# Minibinder mutants against a calponin-homology domain protein

The target was a calponin-homology (CH) domain-containing protein from Pancrustacea, possibly represented here by a single domain.

Target sequence: MCEESWRDCCAWLTRIGLITQEHRANSPTATVKDLAYNLRDGVQICRLLNLIQPNSLDLKDISQKPQMAQFLCLRNIRTFLQVCKNVFELKDTDLFQPSMLFDLSDFGKVLCTLSKLSSCPKAQRSNIP

Starting minibinder: PSLMERIEELLRMMRPHLHNPDIADLYKEVQRLRDMARRGIGLPSVDRKITQMRKDFEIILAN

In silico complex, binder last:
């Protein structure tokens, strides 16, 4: 189910160290929007790539505080997707389109991409506690 | 004002703020859009993007 899938995503993001157990998205009363809003500006998903494999992405190449400026958020998201393809070898069919996250028009596809990323060879080899 | 006039005004407004790397990045994209507009490439798309780039500039500048 979509609700179960997003909580599984939160659990993985907590294990890998992107968010803490005290994060709003891990609250028993949280909804999928709590996760989606945390990811919307592209900053956290870019940080995630370096948690999976160090130096996958130079954070100087993204806007650290895009403040919901559309160009900056979309560029962060496109940078994430390009690294997923080039470093983590996800196929184009595994990737969401930037507007699906920024506009929240299909967060289910975003979750599918994150799920594929969590199971890719580099994520399995890193074995983050 | 024409599309080109709006582009040039936006670039002029951004220029004093290029020490901010986010504004510098917006500036580079507006320059790219100006080049497309000069060539007559994708003018309706360029128009929409310039409108959005101005909104983004105002968001960054307000903070």
């Amino acid at each position: 189910m979509c609700e179960e899938s997003w909580r599984d995503c939160c659990a993985w993001l907590t294990r890998i160290g992107l968010i803490t157990q005290e994060h709003r998205a891990n609250s028993p009363t949280a909804t999928v929007k709590d996760l989606a809003y945390n990811l919307r500006d592209g900053v956290q998903i870019c940080r995630l790539l370096n948690l999976i494999q160090p130096n996958s992405l130079d954070l100087k190449d993204i806007s650290q505080k895009p403040q919901m400026a559309q160009f900056l958020c979309l560029r962060n998201i496109r940078t994430f997707l390009q690294v997923c393809k080039n470093v983590f070898e996800l196929k184009d069919t595994d990737l969401f389109q930037p507007s699906m996250l920024f506009d929240l028009s299909d967060f289910g596809k975003v979750l599918c991409t994150l799920s594929k990323l969590s199971s890719c060879p580099k994520a399995q080899r890193s074995n983050i506690p | 004002p024409s599309l080109m006039e709006r582009i040039e005004e936006l670039l002029r407004m951004m220029r004093p703020h290029l020490h901010n790397p986010d504004i510098a990045d917006l500036y580079k994209e507006v320059q790219r859009l100006r080049d497309m507009a000069r060539r007559g490439i994708g003018l309706p798309s360029v128009d929409r993007k310039i409108t959005q780039m101005r909104k983004d500039f105002e968001i960054i500048l307000a903070n």

All structures and binding effects were predicted by computation, and none was measured.

## E29→T + I59→W

Predicted binding was much weaker for this double mutant than for the starting design. The binder's E29, on helix 2, had rested against target F71, and I59, on helix 3, against target Q67. No reliable pose emerged after the swaps. Threonine may have been too short to reach the ring, or tryptophan too bulky beside the target loop, but the two effects could not be separated.

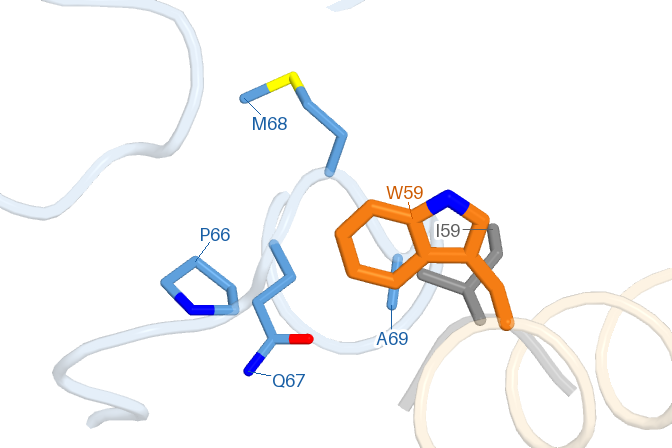
I59→W overlaid on the earlier design's pose near target P66, Q67, M68 and A69, with the old side chain gray, the new one orange and target residues blue. Here and below, any dashes link polar atoms that lie close in one sampled model; the text follows the consensus of the predictions, so the two can differ.

## D22→L

This mutant scored far below the starting design in predicted binding. D22, on the binder's helix 2, had hydrogen-bonded to target S63 while touching target L72. Leucine kept the L72 contact, but its hydrocarbon side chain could not accept a hydrogen bond. The result suggested that a polar partner for S63 was worth more here than a greasier neighbor for L72.

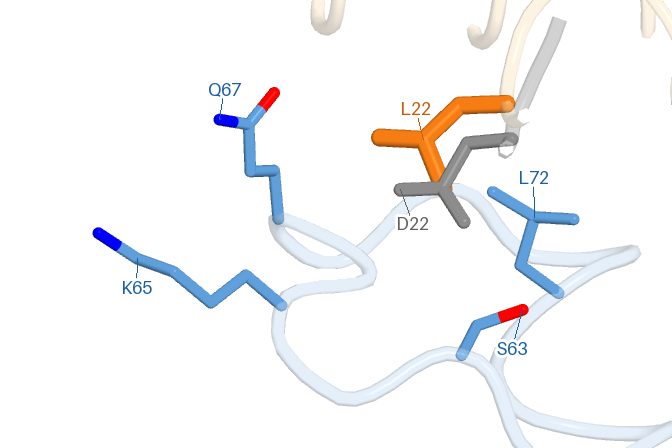
D22→L with target S63, K65, Q67 and L72.

## E29→D

Shortening binder residue 29 was expected to reduce affinity sharply. Glutamate had lain against target F71, whereas the aspartate mutant could not be placed on the target with confidence. The charge was the same, so the missing methylene was the likely cause: it gives glutamate more reach and more nonpolar surface to lay on a ring. Aspartate is also less favorable in a helix.

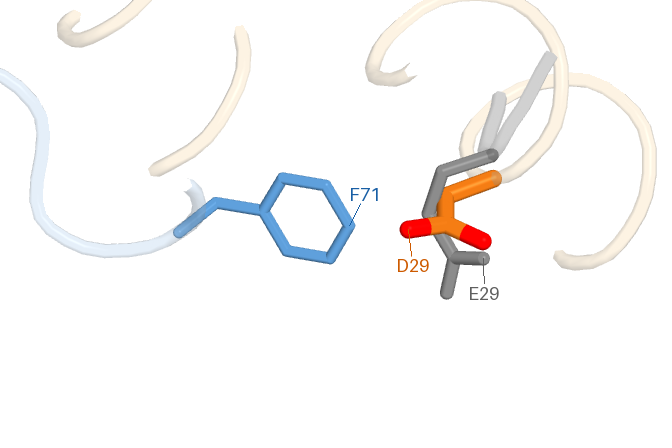
E29→D with target F71.

## L26→M

Predicted binding improved, and this mutant became the running best. Leucine on the binder's helix 2 had packed against target F71 and L72, and methionine touched the same pair. The contacts alone therefore did not explain the gain. Possibly the longer, unbranched and more flexible side chain fitted this hydrophobic patch more comfortably. M26 was carried forward.

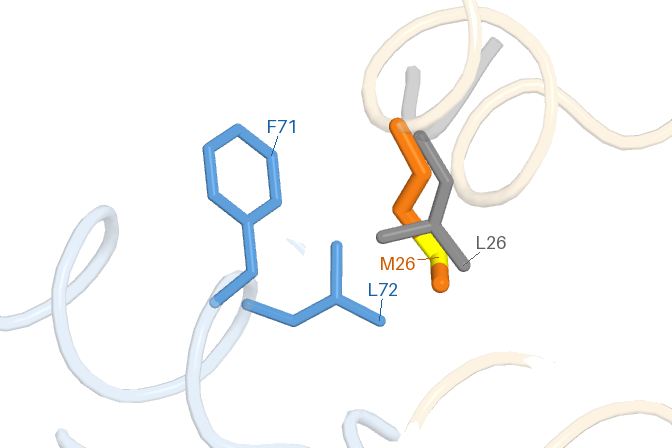
L26→M with target F71 and L72.

## D25→E + D56→R

Together these swaps gave far weaker predicted binding than the running best. The binder's D25, on helix 2, had formed a salt bridge with target R75. D56, on helix 3, had touched target A69 and Q70 and hydrogen-bonded to the backbone of Q70 and F71. The mutant had no dependable pose. Glutamate preserved the charge at 25, while arginine put a long, positive side chain where a small acceptor had met the backbone. That made D56→R the likelier culprit, although it was not tested alone.

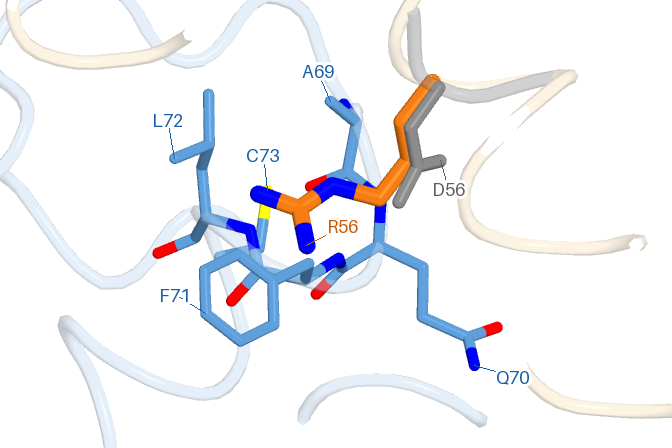
D56→R superimposed on the earlier design's pose, with target A69, Q70, F71, L72 and C73.

## M26→S

Serine at binder position 26 greatly reduced predicted binding. Methionine had covered target F71 and L72, and without it the complex was no longer modelled with confidence. A small hydroxyl-bearing side chain offers little to two hydrophobic residues, so the swap probably left a poorly filled gap in the interface.

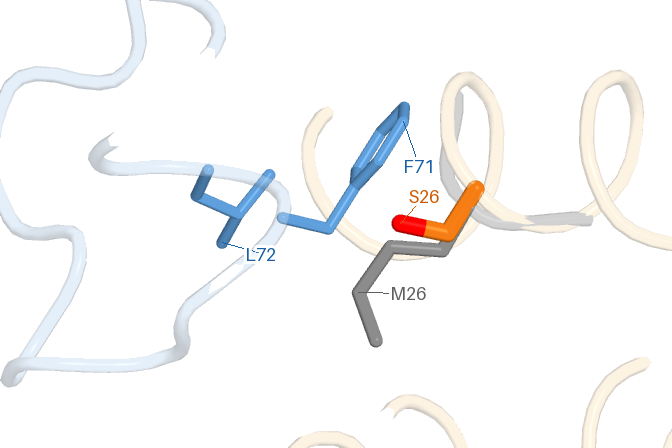
M26→S placed on the earlier design's pose, beside target F71 and L72.

## D22→Y

The tyrosine mutant fell well below the running best in predicted binding. It nevertheless made new contacts: binder Y22 lay against target S63, K65 and L72 and hydrogen-bonded to the backbone of Q64 and K65. Aspartate's hydrogen bond to S63 was gone, however. Elsewhere, binder M26 lost touch with target L72, and binder N63 lost a hydrogen bond to target Q67. The large ring seemed to gain its local contacts at the expense of the wider fit.

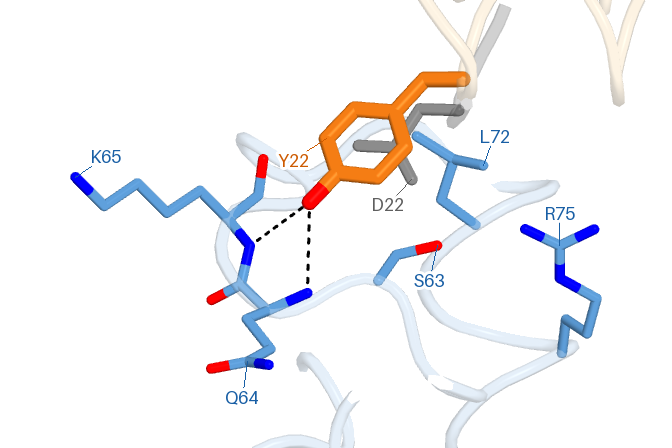
D22→Y with target S63, Q64, K65, L72 and R75.

## M26→L + M53→A

This pair was expected to lower affinity substantially. The binder's M53, on helix 3, had packed against target F71, but alanine made no consistent contact with the target. Leucine at 26 touched only F71, where methionine had also reached L72. Trimming M53 plausibly exposed part of the F71 ring, but the mutant also undid the earlier gain at 26, so the loss could not be assigned to alanine alone.

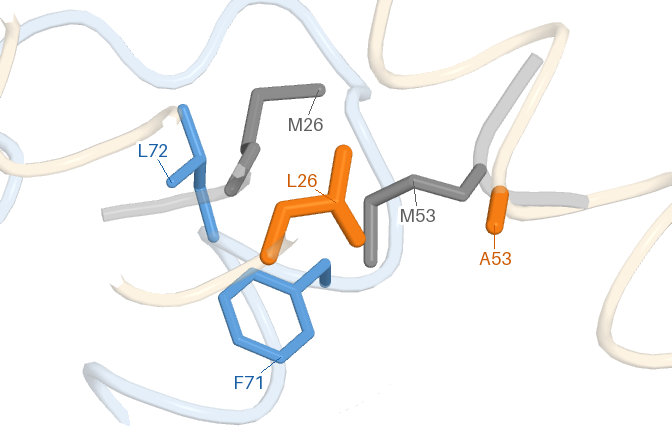
M26→L + M53→A with target F71 and L72.

## M26→V + M53→G

With both binder methionines replaced, predicted binding was much weaker. Each had contacted target F71, and M26 had also contacted L72; the mutant yielded no trustworthy pose. Valine is short and branched, and glycine has no side chain, so much of the nonpolar surface facing F71 was removed. Both are also poorer helix formers than methionine, which may have added to the loss.

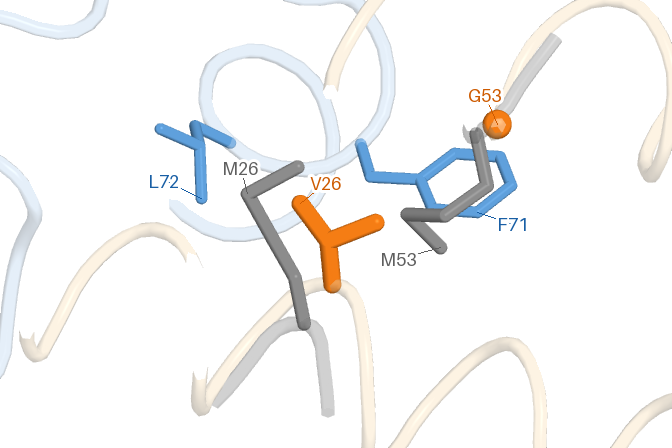
M26→V + M53→G with target F71 and L72.

## Q52→T + I59→N

This mutant scored above the running best in predicted binding and took its place. Both swaps lay on the binder's helix 3. T52 touched target Q70, as glutamine had, while N59 replaced isoleucine's packing against target Q67 with a hydrogen bond to that residue's backbone. An amide is a natural partner for an exposed loop backbone, which may have helped, although the individual contributions were unresolved.

Some contacts were lost despite the gain. Binder M26 no longer touched target F71, and binder D56 gave up its packing against Q70 and its hydrogen bond to the F71 backbone. T52 and N59 were carried forward alongside M26.

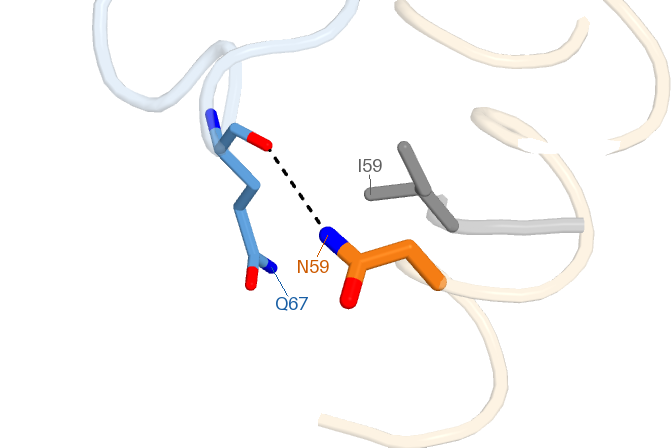
I59→N with target Q67.

## D56→H

Predicted binding dropped steeply with histidine at binder position 56. In the running best, aspartate touched target A69 and hydrogen-bonded to the backbone of Q70, near the start of a target helix. The mutant had no convincing pose. Backbone NH groups at the start of a helix suit a compact, negatively charged acceptor, and a larger, mostly neutral imidazole was probably a poor substitute.

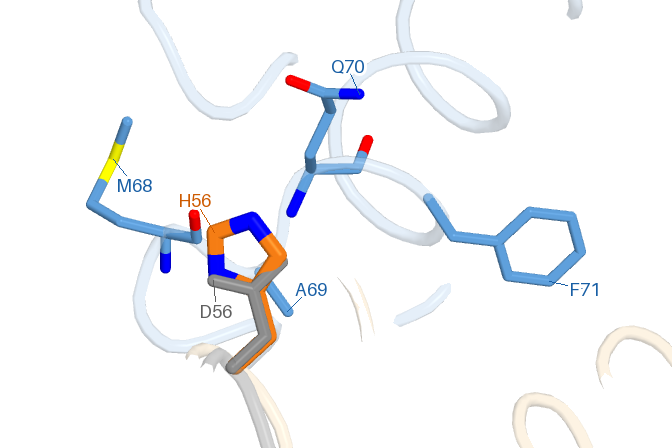
D56→H overlaid on the earlier design's pose, with target M68, A69, Q70 and F71.

## T52→S

This conservative swap was expected to reduce affinity considerably. The binder's T52 had packed against target Q70, whereas serine only grazed it. Serine keeps the hydroxyl but lacks threonine's methyl group, suggesting that this small piece of nonpolar bulk helped maintain the contact.

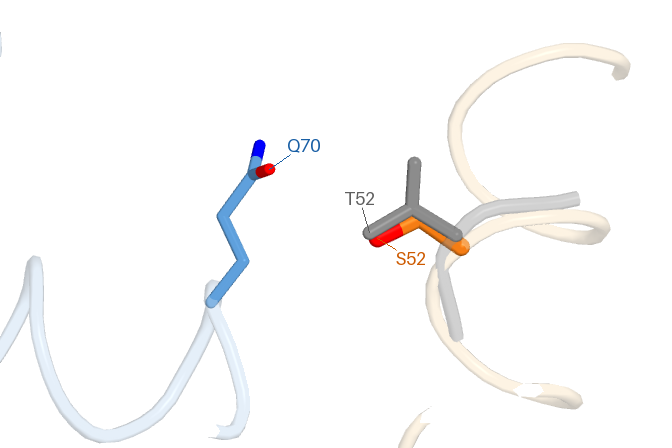
T52→S with target Q70.

## D22→T + D56→I

Replacing these two binder aspartates left predicted binding far weaker than in the running best. D22 had hydrogen-bonded to target S63 and D56 to the backbone of target Q70, and the mutant could not be positioned reliably. Threonine offers a hydroxyl with less reach than aspartate's carboxylate, and isoleucine's side chain cannot hydrogen-bond at all. Earlier single swaps had shown both positions to be sensitive, so either could have been responsible.

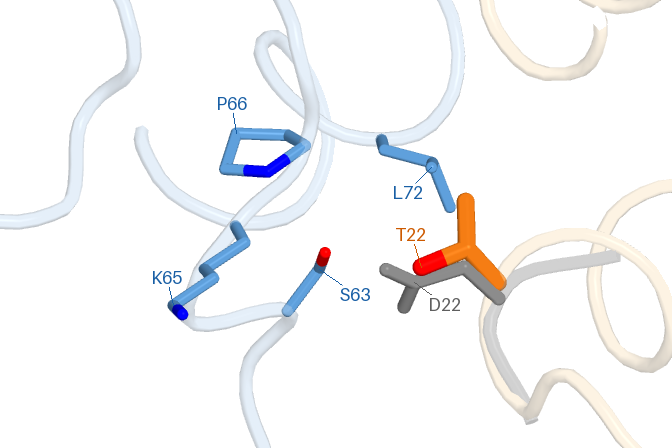
D22→T mapped onto the earlier design's pose, near target S63, K65, P66 and L72.

## M26→L

Restoring leucine at binder position 26 greatly reduced predicted binding. Leucine touched both target F71 and L72, while methionine in the running best touched only L72. Binder D56 also regained its packing against Q70 and its bond to the F71 backbone, and binder I60 touched target A69. However, binder N59 lost its hydrogen bond to the Q67 backbone. Residue 26 may thus have influenced how helix 3 sat on the target. This single swap confirmed the modelled preference for methionine, even though leucine produced more contacts.

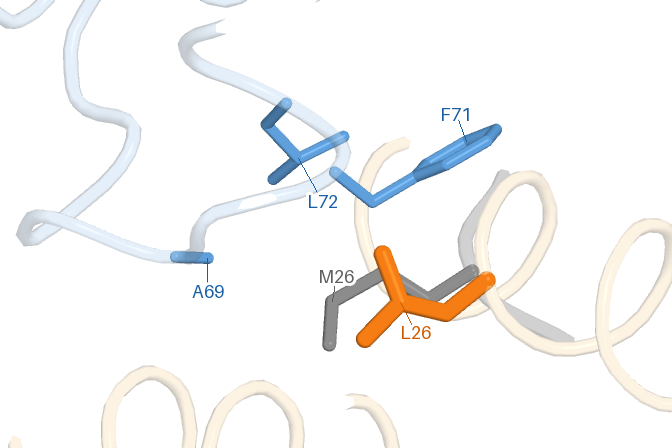
M26→L with target A69, F71 and L72.

## M26→L + T52→Q

Reverting these two binder positions gave a mutant that scored far below the running best in predicted binding. L26 touched target L72 and Q52 touched target Q70, the same partners as before. Again binder D56 recovered its contacts with Q70 and the F71 backbone, binder I60 met A69, and binder N59 lost its bond to the Q67 backbone. N59 was the only change from the start still present, and it evidently could not preserve the predicted advantage alone. Because leucine by itself had been so costly, little could be inferred about Q52.

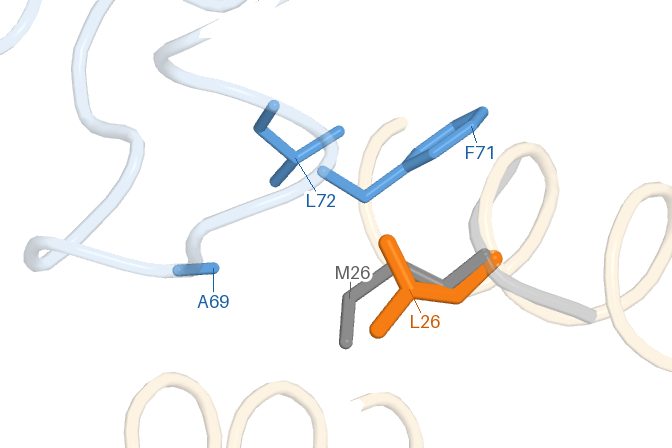
M26→L from the double mutant, with target A69, F71 and L72.

## E29→K + N63→H

A large loss of affinity was predicted for this pair. The binder's E29 had rested against target F71, while its C-terminal N63 only brushed target Q67. No credible pose was obtained for the mutant. Lysine had the length to reach F71 but reversed the charge near a target surface bearing R75, which may have been unfavorable. The marginal role of N63 pointed toward E29→K as the cause, without isolating it.

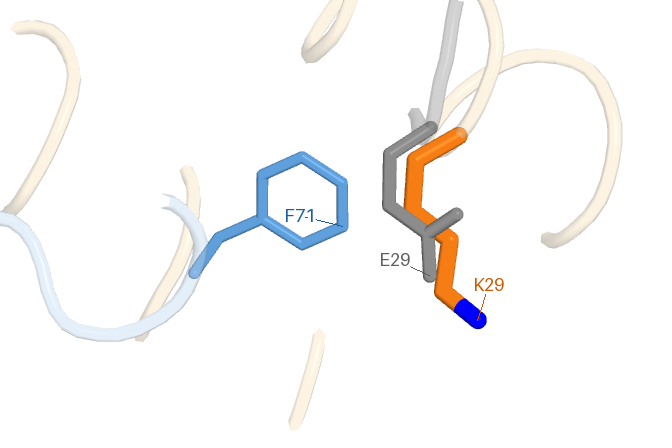
E29→K with target F71.

## M26→L + N59→I

Predicted binding was much weaker when these two binder residues returned to their starting identities. L26 contacted target F71 and L72, and I59 packed against target Q67 in place of asparagine's backbone hydrogen bond. Binder D56 regained its contacts with Q70 and the F71 backbone, and binder N63 hydrogen-bonded to Q67. These additions did not compensate. T52 alone was not enough to hold the predicted advantage, and the cost of I59 could not be separated from that of L26.

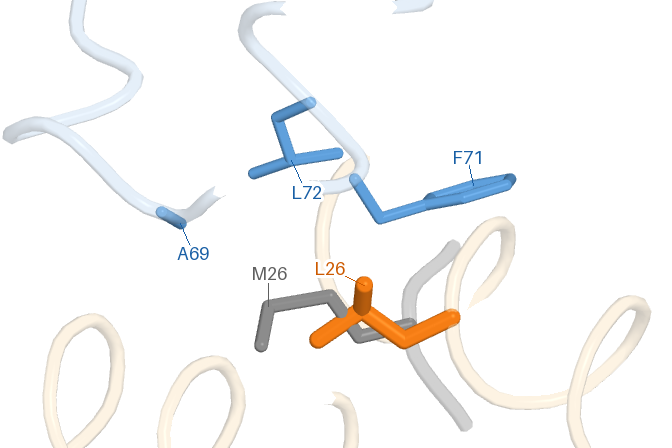
M26→L, made together with N59→I, beside target A69, F71 and L72.

## D22→S + D25→V

These helix 2 swaps reduced predicted binding markedly. Binder S22 hydrogen-bonded to the backbone of target K65, but lost aspartate's contacts with S63 and L72. Binder V25 lay against target F71, L72 and R75, but could not form aspartate's salt bridge with R75. Binder N59 also lost its bond to the Q67 backbone. The added hydrophobic contact apparently did not repay the lost polar interactions, though neither swap could be singled out.

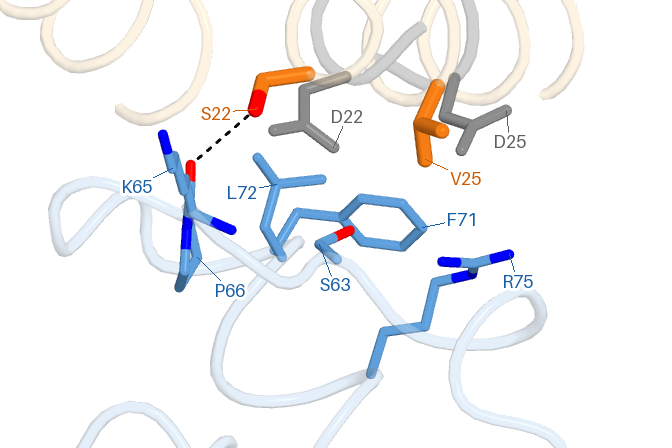
D22→S + D25→V with target S63, K65, P66, F71, L72 and R75.

## The best design and what the target wants

The best design carried L26→M + Q52→T + I59→N. Its predicted binding was far stronger than that of the starting design, and its interface was modelled with confidence.

Final minibinder: PSLMERIEELLRMMRPHLHNPDIADMYKEVQRLRDMARRGIGLPSVDRKITTMRKDFENILAN

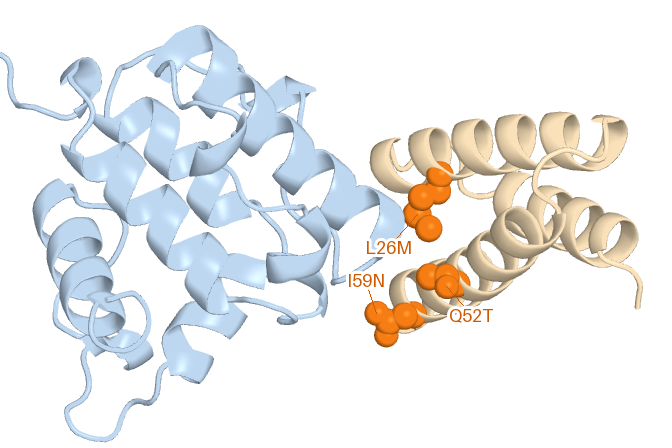
The whole final complex, with the target pale blue, the binder pale orange and side chains that differ from the start as orange spheres.

The predictions favored a binder that met target F71 and L72 with long side chains and surrounded them with compact polar groups. On binder helix 2, position 26 did best with methionine, which lay against L72 in the final model, and position 29 with glutamate, which reached F71. Position 22 favored aspartate as a hydrogen-bond partner for target S63. Aspartate at 25 supplied the salt bridge to target R75, although that position was only changed in double mutants.

On binder helix 3, the favored residues were threonine at 52 against target Q70, methionine at 53 against F71, aspartate at 56 bonding to the Q70 backbone, and asparagine at 59 bonding to the Q67 backbone. The evidence for M53 and N59 came only from paired swaps.

The predictions argued against shortening the side chains at 26, 29 and 52, restoring leucine at 26, and putting bulky or hydrophobic residues in place of the aspartates at 22 and 56. Extra contacts were an unreliable guide, since several mutants gained them and still had much weaker predicted binding.